# Fitting an antibody Fv to a DUF669 domain

A surface crowded with charged side chains poses a chemical problem: whatever covers it must replace the water those groups give up. The site considered here, on a DUF669 domain-containing protein from Bacillales, mixes lysines, arginines and glutamates with aromatic rings. All structures and changes in binding below come from computation, not measurement.

Target: MAIKLNLNQEVKEAPQQIKAGEYEVTATNFDTKVVGDKNVISFEYEIRDDVEQEFQGRKIFQDDFFCTEKALWKIENASIAAGFTEEESEFEKYTEWAKAFLNKKLRLVVKYEEANNGKEYLRVKYYNKSRVAPPAPVDIDESELPF

Starting Fv: VH: EVQLVQSGAEVKKPGASVKVSCKASGYSFDDGFMYWVRQAPGQGLEWIGEIYTDSGGTNFNEKFKSRATLTVDTSTSTAYLELSSLRSEDTAVYYCARWDQFFYWGQGTLVTVSS VL: DIQMTQSPSSLSASVGDRVTITCKASQNVYSILAWFQQKPGKAPKGLIRSASTLESGVPSRFSGSGSGTDFTLTISSLQPEDFATYYCQQELLTPDTFGQGTKVEIK

Modelled complex:
């Protein structure tokens, strides 16, 4: 017949919605977009699976960084939280900053907002430094290296 | 330098509406949020709600949700609180504030509701 | 709603004293708690975000600690400009509730 069912597997459950709270994350991906007439870098994070916390492995999407001088404070907050050093304080382009932010580890505060259409969206509210010690380096003490 | 400058004091009668403005300067208005808080005479702080200036998304204290409207005008960097169906217990100083990078508060707007 | 209860409601202290103010949440708010200072006739001023992070320009005599439900604001050596009312606030769940305030007065 045209359709075969695999009945020897467990019924999949829908993933539980990520709760508002604090999470240790890695900045795992970004894309660029235009909102209105402004360039935006949109980050995605993964809730770390190497830290005891809820929702390990889940993604937090669409954390938007407007690429304007007026909005630089948000980039600065995220960078400080991610452990950027003074040597990592100048960039030729916003996308060069975004590449430097990739794979950084930080602690996010996230909260739901209600959009004008009544839907709720998970939004990054604050960027905090990670409270988890970095993994031990193999054969080298990297605690003295620039970040 | 960050500044949040609010509109002047208002005297209103019960049943009226008031619209308080909060003009921001010294930072990017477009990618943050704005809180609204009030303080009745001799009382503590009461959170009214917040608006995210990039999306227009909001969160409200349920107490105010049916009577409060939060809006922004990004071209003038101004946030607005409109509170309708005013009652005498709405007499308070109304503050705008932002919390996303630093805590800065407007100077407050006294709204007096009396017969 | 998450209720925020501060202790004490008021206290009297002298310049140089160590002052400790506590804030208790009715449920877990992780570290999503802020502290504000308000002087009479003035707008509140932010002191601490995320339970322990001092805001820029806030004197180092202020510190915050705690997580979960129990939080503390400490002023290590009270100065004349520190006589004010202090509020905690949770920002985890709507409505973002404030504690009732702690008034610090001159003894």
């Amino acid at each position: 017949m045209a359709i075969k069912l695999n009945l020897n597997q467990e019924v999949k459950e829908a993933p539980q919605q990520i709760k508002a709270g604090e999470y240790e994350v890695t900045a795992t991906n970004f894309d660029t977009k235009v909102v209105g007439d402004k360039n935006v870098i949109s980050f995605e994070y993964e809730i770390r699976d190497d830290v005891e916390q809820e929702f390990q492995g889940r993604k937090i999407f669409q954390d938007d960084f407007f690429c304007t001088e007026k909005a630089l404070w948000k980039i600065e907050n995220a960078s400080i939280a991610a452990g950027f050093t003074e040597e990592e304080s100048e960039f030729e382009k916003y996308t060069e900053w975004a590449k430097a932010f990739l794979n950084k580890k930080l602690r996010l505060v996230v909260k739901y907002e209600e959009a004008n259409n009544g839907k709720e969206y998970l939004r990054v509210k604050y960027y905090n430094k990670s409270r988890v010690a970095p993994p031990a380096p193999v054969d080298i003490d990297e605690s003295e290296l620039p970040f | 330098e960050v500044q949040l400058v609010q509109s002047g004091a208002e005297v209103k009668k019960p049943g009226a509406s008031v619209k308080v403005s909060c003009k921001a300067s010294g930072y990017s208005f477009d990618d943050g949020f704005m809180y609204w808080v009030r303080q009745a005479p001799g009382q503590g702080l009461e959170w009214i709600g917040e608006i995210y200036t990039d999306s227009g998304g909001t969160n409200f204290n349920e107490k105010f949700k049916s009577r409060a409207t939060l809006t922004v005008d990004t071209s003038t960097s101004t946030a607005y609180l409109e509170l309708s169906s005013l009652r005498s217990e709405d007499t308070a100083v109304y503050y705008c504030a932002r919390w996303d990078q630093f805590f800065y508060w407007g100077q407050g707007t006294l709204v007096t509701v009396s017969s | 709603d998450i209720q925020m209860t501060q202790s004490p409601s008021s206290l009297s202290a002298s310049v140089g004293d160590r002052v400790t103010i506590t804030c208790k949440a009715s449920q877990n708010v992780y570290s999503i708690l802020a502290w504000f200072q308000q002087k009479p006739g003035k707008a509140p001023k932010g002191l601490i975000r995320s339970a322990s992070t001092l805001e820029s320009g806030v004197p180092s005599r202020f510190s915050g600690s705690g997580s979960g439900t129990d939080f503390t604001l400490t002023i290590s050596s009270l100065q004349p400009e520190d006589f004010a009312t202090y509020y905690c606030q949770q920002e985890l769940l709507t409505p973002d509730t404030f504690g009732q305030g702690t008034k610090v007065e001159i003894k």

Numbering is sequential along each chain. Antibody residues are marked VH or VL, and unmarked residues belong to the target.

## The heavy-chain loops and VL CDR1

The first design combines VH p.Gln101Ile and VL p.Ile32Arg. The glutamine rests against helical Asn77, and the isoleucine against Gly21, Glu22 and Val109. It ranks lower than the start, which remains the running best. No reliable complex emerges, so either the lost amide or the bulky new charge could be responsible.

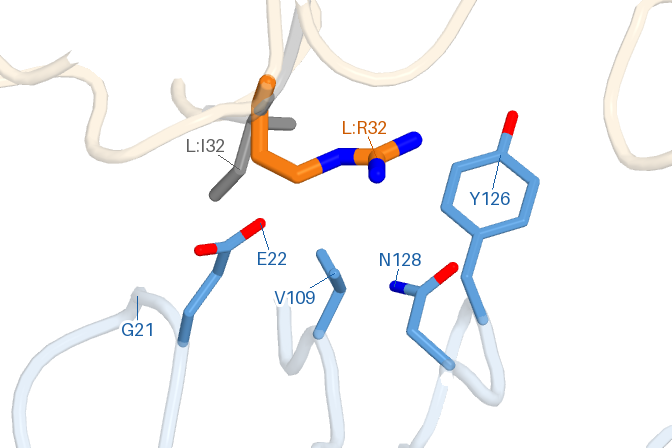
VL p.Ile32Arg near Gly21, Glu22 and Val109, with the old side chain gray, the new one orange and target residues blue. Each close-up shows one of several predicted models, with close polar atoms joined by dashes; a bond that most other predictions lack is treated as absent in the text.

Next come VH p.Asp54Ser and VL p.Arg49Gly. The CDR2 aspartate contacts Phe66 and forms a salt bridge with Arg123, while the framework arginine lies against Tyr126. The pair ranks lower and is dropped. Its docking is uncertain, plausibly because both swaps shorten side chains that reach the target.

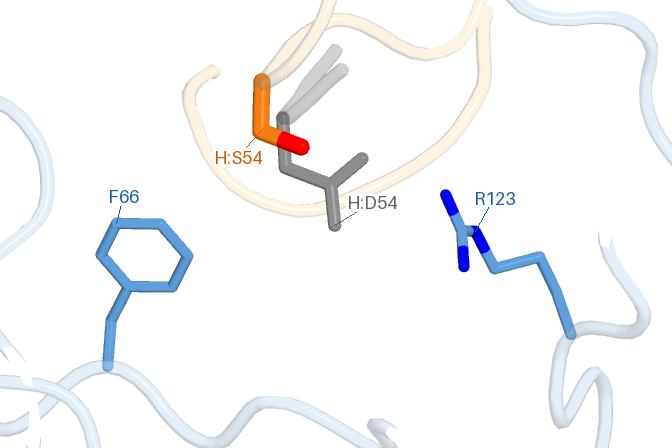
VH p.Asp54Ser with Phe66 and Arg123.

VH p.Phe33Pro replaces a CDR1 ring that leans on Lys125. This too ranks lower, with no dependable pose, and the start stands. Proline probably costs both aromatic surface and backbone freedom.

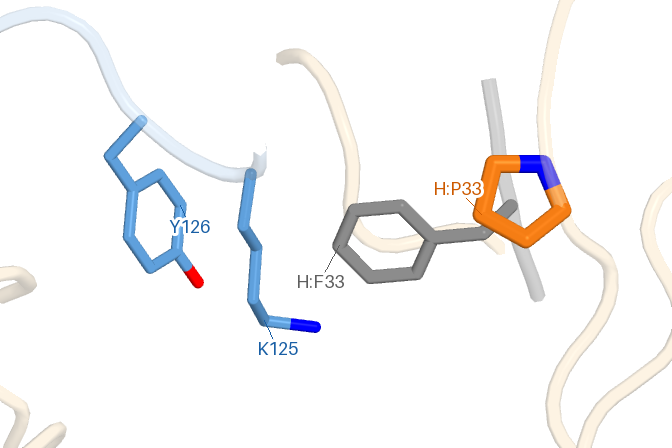
VH p.Phe33Pro with Lys125 and Tyr126.

The next design changes both CDR1 loops, with VH p.Asp31Asn and VL p.Tyr30Phe. The aspartate touches Phe66, Ala71 and Trp73, hydrogen-bonding to the last, and the tyrosine covers Gly21 and Glu22. It ranks higher and becomes the running best. VH Asn31 keeps Phe66 and bonds to the Asp64 backbone, VL Phe30 has no consistent partner, and VL Arg49 gains a hydrogen bond to Asn128. The new bonds may help, but neither swap is isolated.

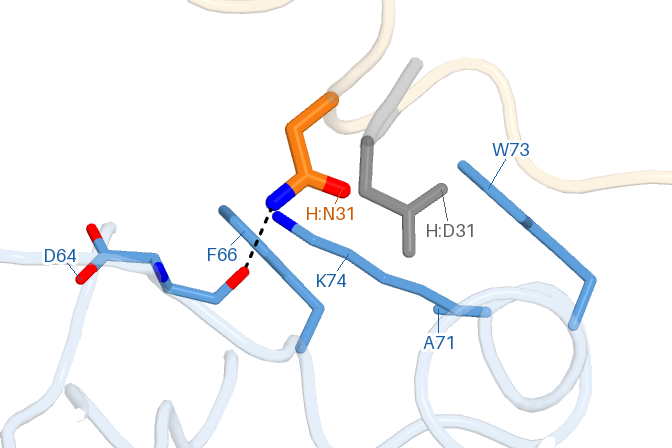
VH p.Asp31Asn with Asp64, Phe66, Ala71, Trp73 and Lys74.

## The target's strands and their surroundings

VH p.Asn59Tyr, VH p.Trp99Asp and VL p.Ala51Gln arrive together. The asparagine hydrogen-bonds to the Tyr112 backbone, the tryptophan meets Tyr126, and the alanine makes no lasting contact. The result ranks lower and is discarded. VH Tyr59 only grazes Tyr112 and Glu120, VH Asp99 bonds to Tyr126, and VL Gln51 brushes Arg131, to which VL Ser50 loses its bond. The new polar contact may not repay the lost bonds and ring packing.

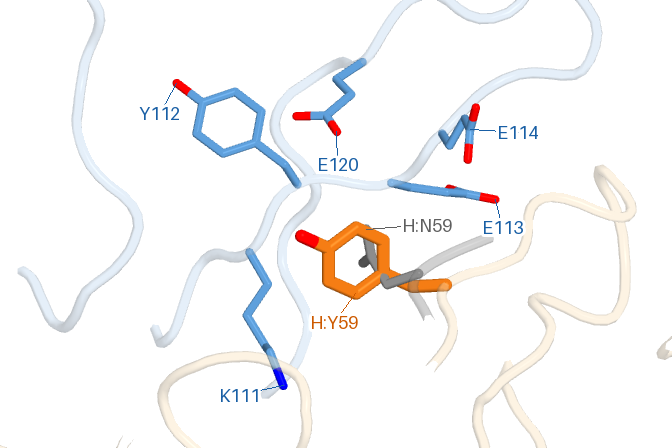
VH p.Asn59Tyr with the target segment from Lys111 to Glu114, and Glu120.

VH p.Gly57Val is paired with VL p.Glu91Met. The glycine skims Glu113 and Glu114, whereas the CDR3 glutamate forms a salt bridge with Lys125 and both packs against and bonds to Tyr126. This design ranks far lower, cannot be placed reliably and is set aside. Methionine cannot replace a carboxylate's polar interactions, though valine might also strain the VH loop.

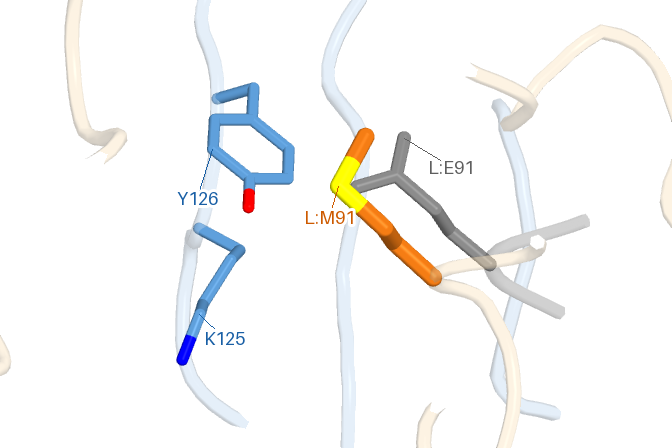
VL p.Glu91Met with Lys125 and Tyr126.

Two conservative swaps follow, VH p.Asp100Glu and VL p.Ile32Val. The CDR3 aspartate sits against Trp73, and the isoleucine spans Gly21, Glu22 and Val109. Together they rank higher, and both enter the running best. VH Glu100 keeps Trp73 and adds a hydrogen bond from its own backbone to Asn77, while VL Val32 retains only Val109. A better seat on the helix is plausible, although the credit cannot be divided.

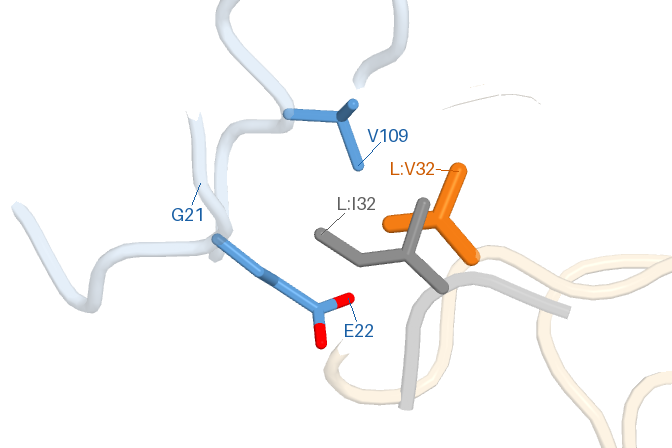
VL p.Ile32Val with Gly21, Glu22 and Val109.

VH p.Phe33Leu and VL p.Ser52Arg alter a ring that now contacts Lys125 and Tyr126, and a serine at the fringe of Arg131. The design ranks lower, and neither swap is kept. Leucine scarcely reaches Lys125, and the new arginine brings positive charge close to Arg131. Hydrogen bonds from VH Asn31 to Asp64 and from VL Ser31 to Glu22 also disappear. Poorer packing and repulsion may both contribute.

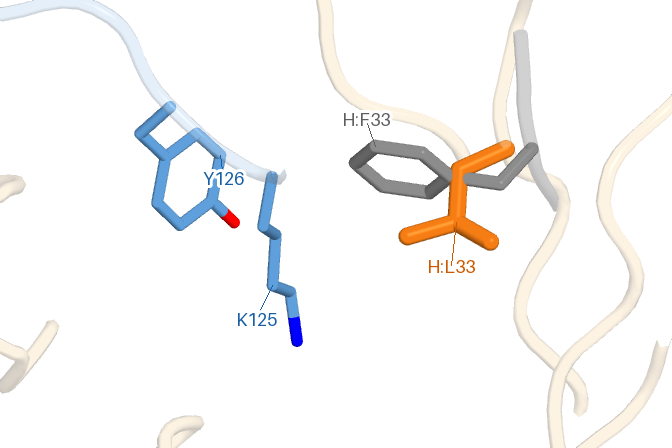
VH p.Phe33Leu with Lys125 and Tyr126.

In the CDR2 loops, VH p.Tyr52Gln, VH p.Asn59Phe and VL p.Ser50Tyr are tried together. The tyrosine lies against Glu113 and Arg123, the asparagine holds the Tyr112 backbone, and the serine bonds to Asn128 and Arg131. The trio ranks far lower, leaving the running best unchanged. Without a trustworthy pose, one can only suspect the combined cost of removing one ring and putting others where small polar groups bond.

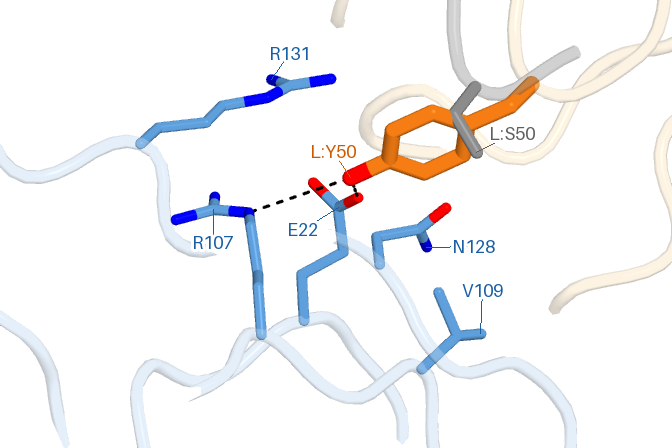
VL p.Ser50Tyr with Glu22, Arg107, Val109, Asn128 and Arg131.

VL p.Glu91Asp shortens an acid that, in the current model, contacts and hydrogen-bonds to Tyr126 and reaches Lys125 through its own backbone. It ranks higher and is carried forward. Aspartate keeps those interactions, adding a salt bridge with Lys125 and a backbone bond to Lys111. The shorter side chain seems to position the charge better, even though VH Trp99 loses its packing with Tyr126 and VL Ser50 its bond to Arg131.

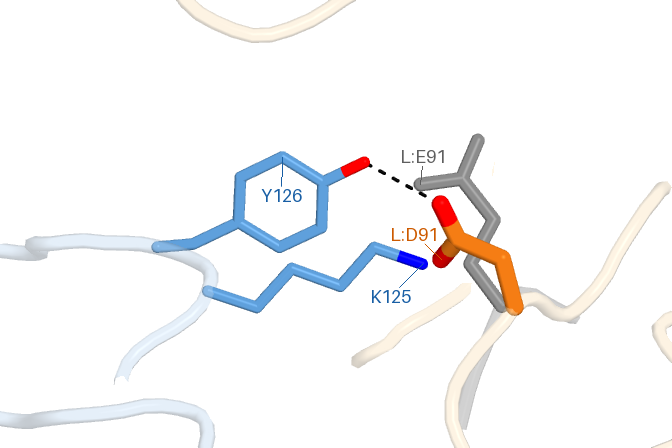
VL p.Glu91Asp with Lys125 and Tyr126.

VH p.Asn59Lys again replaces the amide bonded to the Tyr112 backbone. On its own it ranks lower and is dropped. Lysine contacts Glu113 and forms a salt bridge with Glu120, and VH Trp99 re-engages Tyr126. Those gains apparently fail to offset the backbone bond, which the earlier tyrosine also lacked.

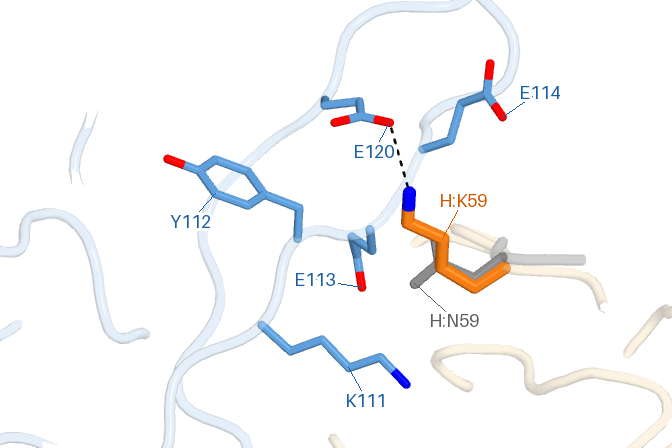
VH p.Asn59Lys with the target segment from Lys111 to Glu114, and Glu120.

## VH CDR1 and the helical edge

VH p.Asn31Met comes with VH p.Tyr52Glu. The asparagine bonds to the backbones of Asp64 and Phe66, and the tyrosine rests on Glu113 and Arg123. The combination ranks lower and is not retained. Methionine shifts toward Ala71, Trp73 and Lys74, while the glutamate finds no stable partner. VH Glu50 now sits near the like-charged Glu113, and VL Asp91 loses its bonds to Lys125, so the cost probably spreads beyond the swapped positions.

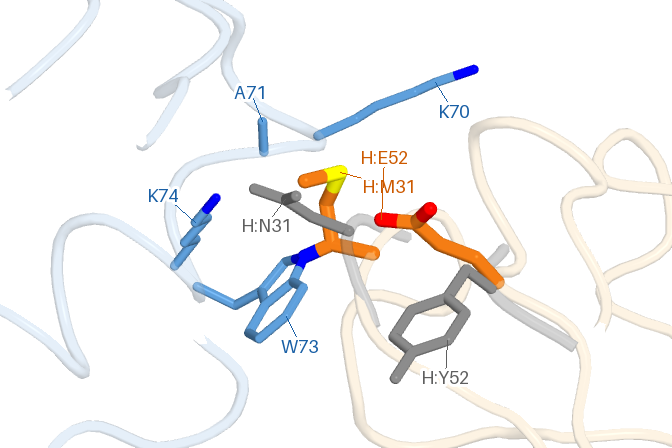
VH p.Asn31Met and VH p.Tyr52Glu, with the old binder laid onto the new pose and Lys70, Ala71, Trp73 and Lys74 drawn.

Another design combines VH p.Ser28Gly, VH p.Asn31Asp and VH p.Trp99Phe. The serine just reaches Lys70 and Trp73, the asparagine holds the Asp64 and Phe66 backbones, and the tryptophan only brushes Tyr126. This ranks higher, and all three swaps join the running best. Glycine stays peripheral, the restored aspartate keeps the Phe66 bond and forms a salt bridge with Lys74, and phenylalanine settles against Tyr126. VH Gln101 also bonds to Asn77, and VL Ser50 regains Arg131. Charge pairing and ring fit could each contribute.

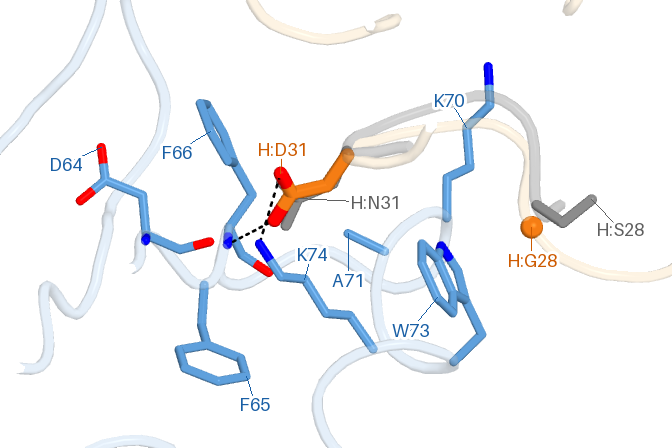
VH p.Asn31Asp and VH p.Ser28Gly with Asp64, Phe66, Lys70, Trp73 and Lys74.

VH p.Asp31Asn returns alongside VH p.Phe33Trp. The aspartate engages Phe66 and Lys74, and the phenylalanine lies against Lys125 and Tyr126. The design ranks about level, so the running best stays. Asparagine bonds to the Asp64 backbone, and tryptophan turns toward Glu113 and Arg123. VH Asp30 gains a salt bridge with Lys70, but VH Asp54 loses its bridge with Arg123 and VH Phe99 leaves Tyr126. Gains and losses appear to cancel.

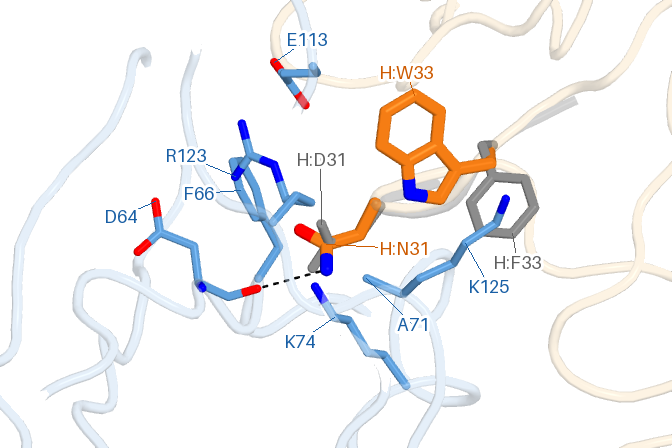
VH p.Asp31Asn and VH p.Phe33Trp with Asp64, Phe66, Lys74, Glu113, Arg123 and Lys125.

## What the site asks of a binder

The best design overall carries VH p.Ser28Gly, p.Trp99Phe and p.Asp100Glu with VL p.Tyr30Phe, p.Ile32Val and p.Glu91Asp. It ranks far higher than the start, and its interface is predicted with confidence.

Final Fv: VH: EVQLVQSGAEVKKPGASVKVSCKASGYGFDDGFMYWVRQAPGQGLEWIGEIYTDSGGTNFNEKFKSRATLTVDTSTSTAYLELSSLRSEDTAVYYCARFEQFFYWGQGTLVTVSS VL: DIQMTQSPSSLSASVGDRVTITCKASQNVFSVLAWFQQKPGKAPKGLIRSASTLESGVPSRFSGSGSGTDFTLTISSLQPEDFATYYCQQDLLTPDTFGQGTKVEIK

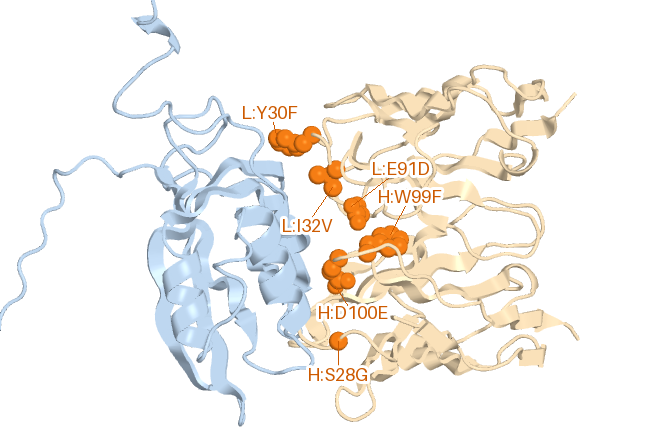
The final complex, with the target pale blue, the binder pale orange and side chains that differ from the start as orange spheres.

The predictions favor acids facing the target's basic residues. VL Asp91 meets Lys125, where aspartate outranks glutamate in a direct comparison. VH Glu50 and VL Asp96, never varied, pair with Lys111 and Lys125, while VH Asp30 and Asp54 meet Lys38 and Arg123.

Aromatic rings at VH 33, 52 and 99 supply the modelled packing against Lys125, Tyr126, Glu113 and Arg123, and a small hydrophobic residue at VL 32 suits Val109. Short polar side chains are favored opposite exposed backbone: asparagine at VH 59, and aspartate or asparagine at VH 31. VH Glu100 and Gln101 cover Trp73 and Asn77 on the helix.

The predictions argue against proline at VH 33 and against trading the VH 59 backbone bond for a salt bridge. Less certainly, because these swaps came in groups, they disfavor removing the VL 91 acid, stripping the ring from VH 33 or 52, and placing bulk or positive charge beside Arg131.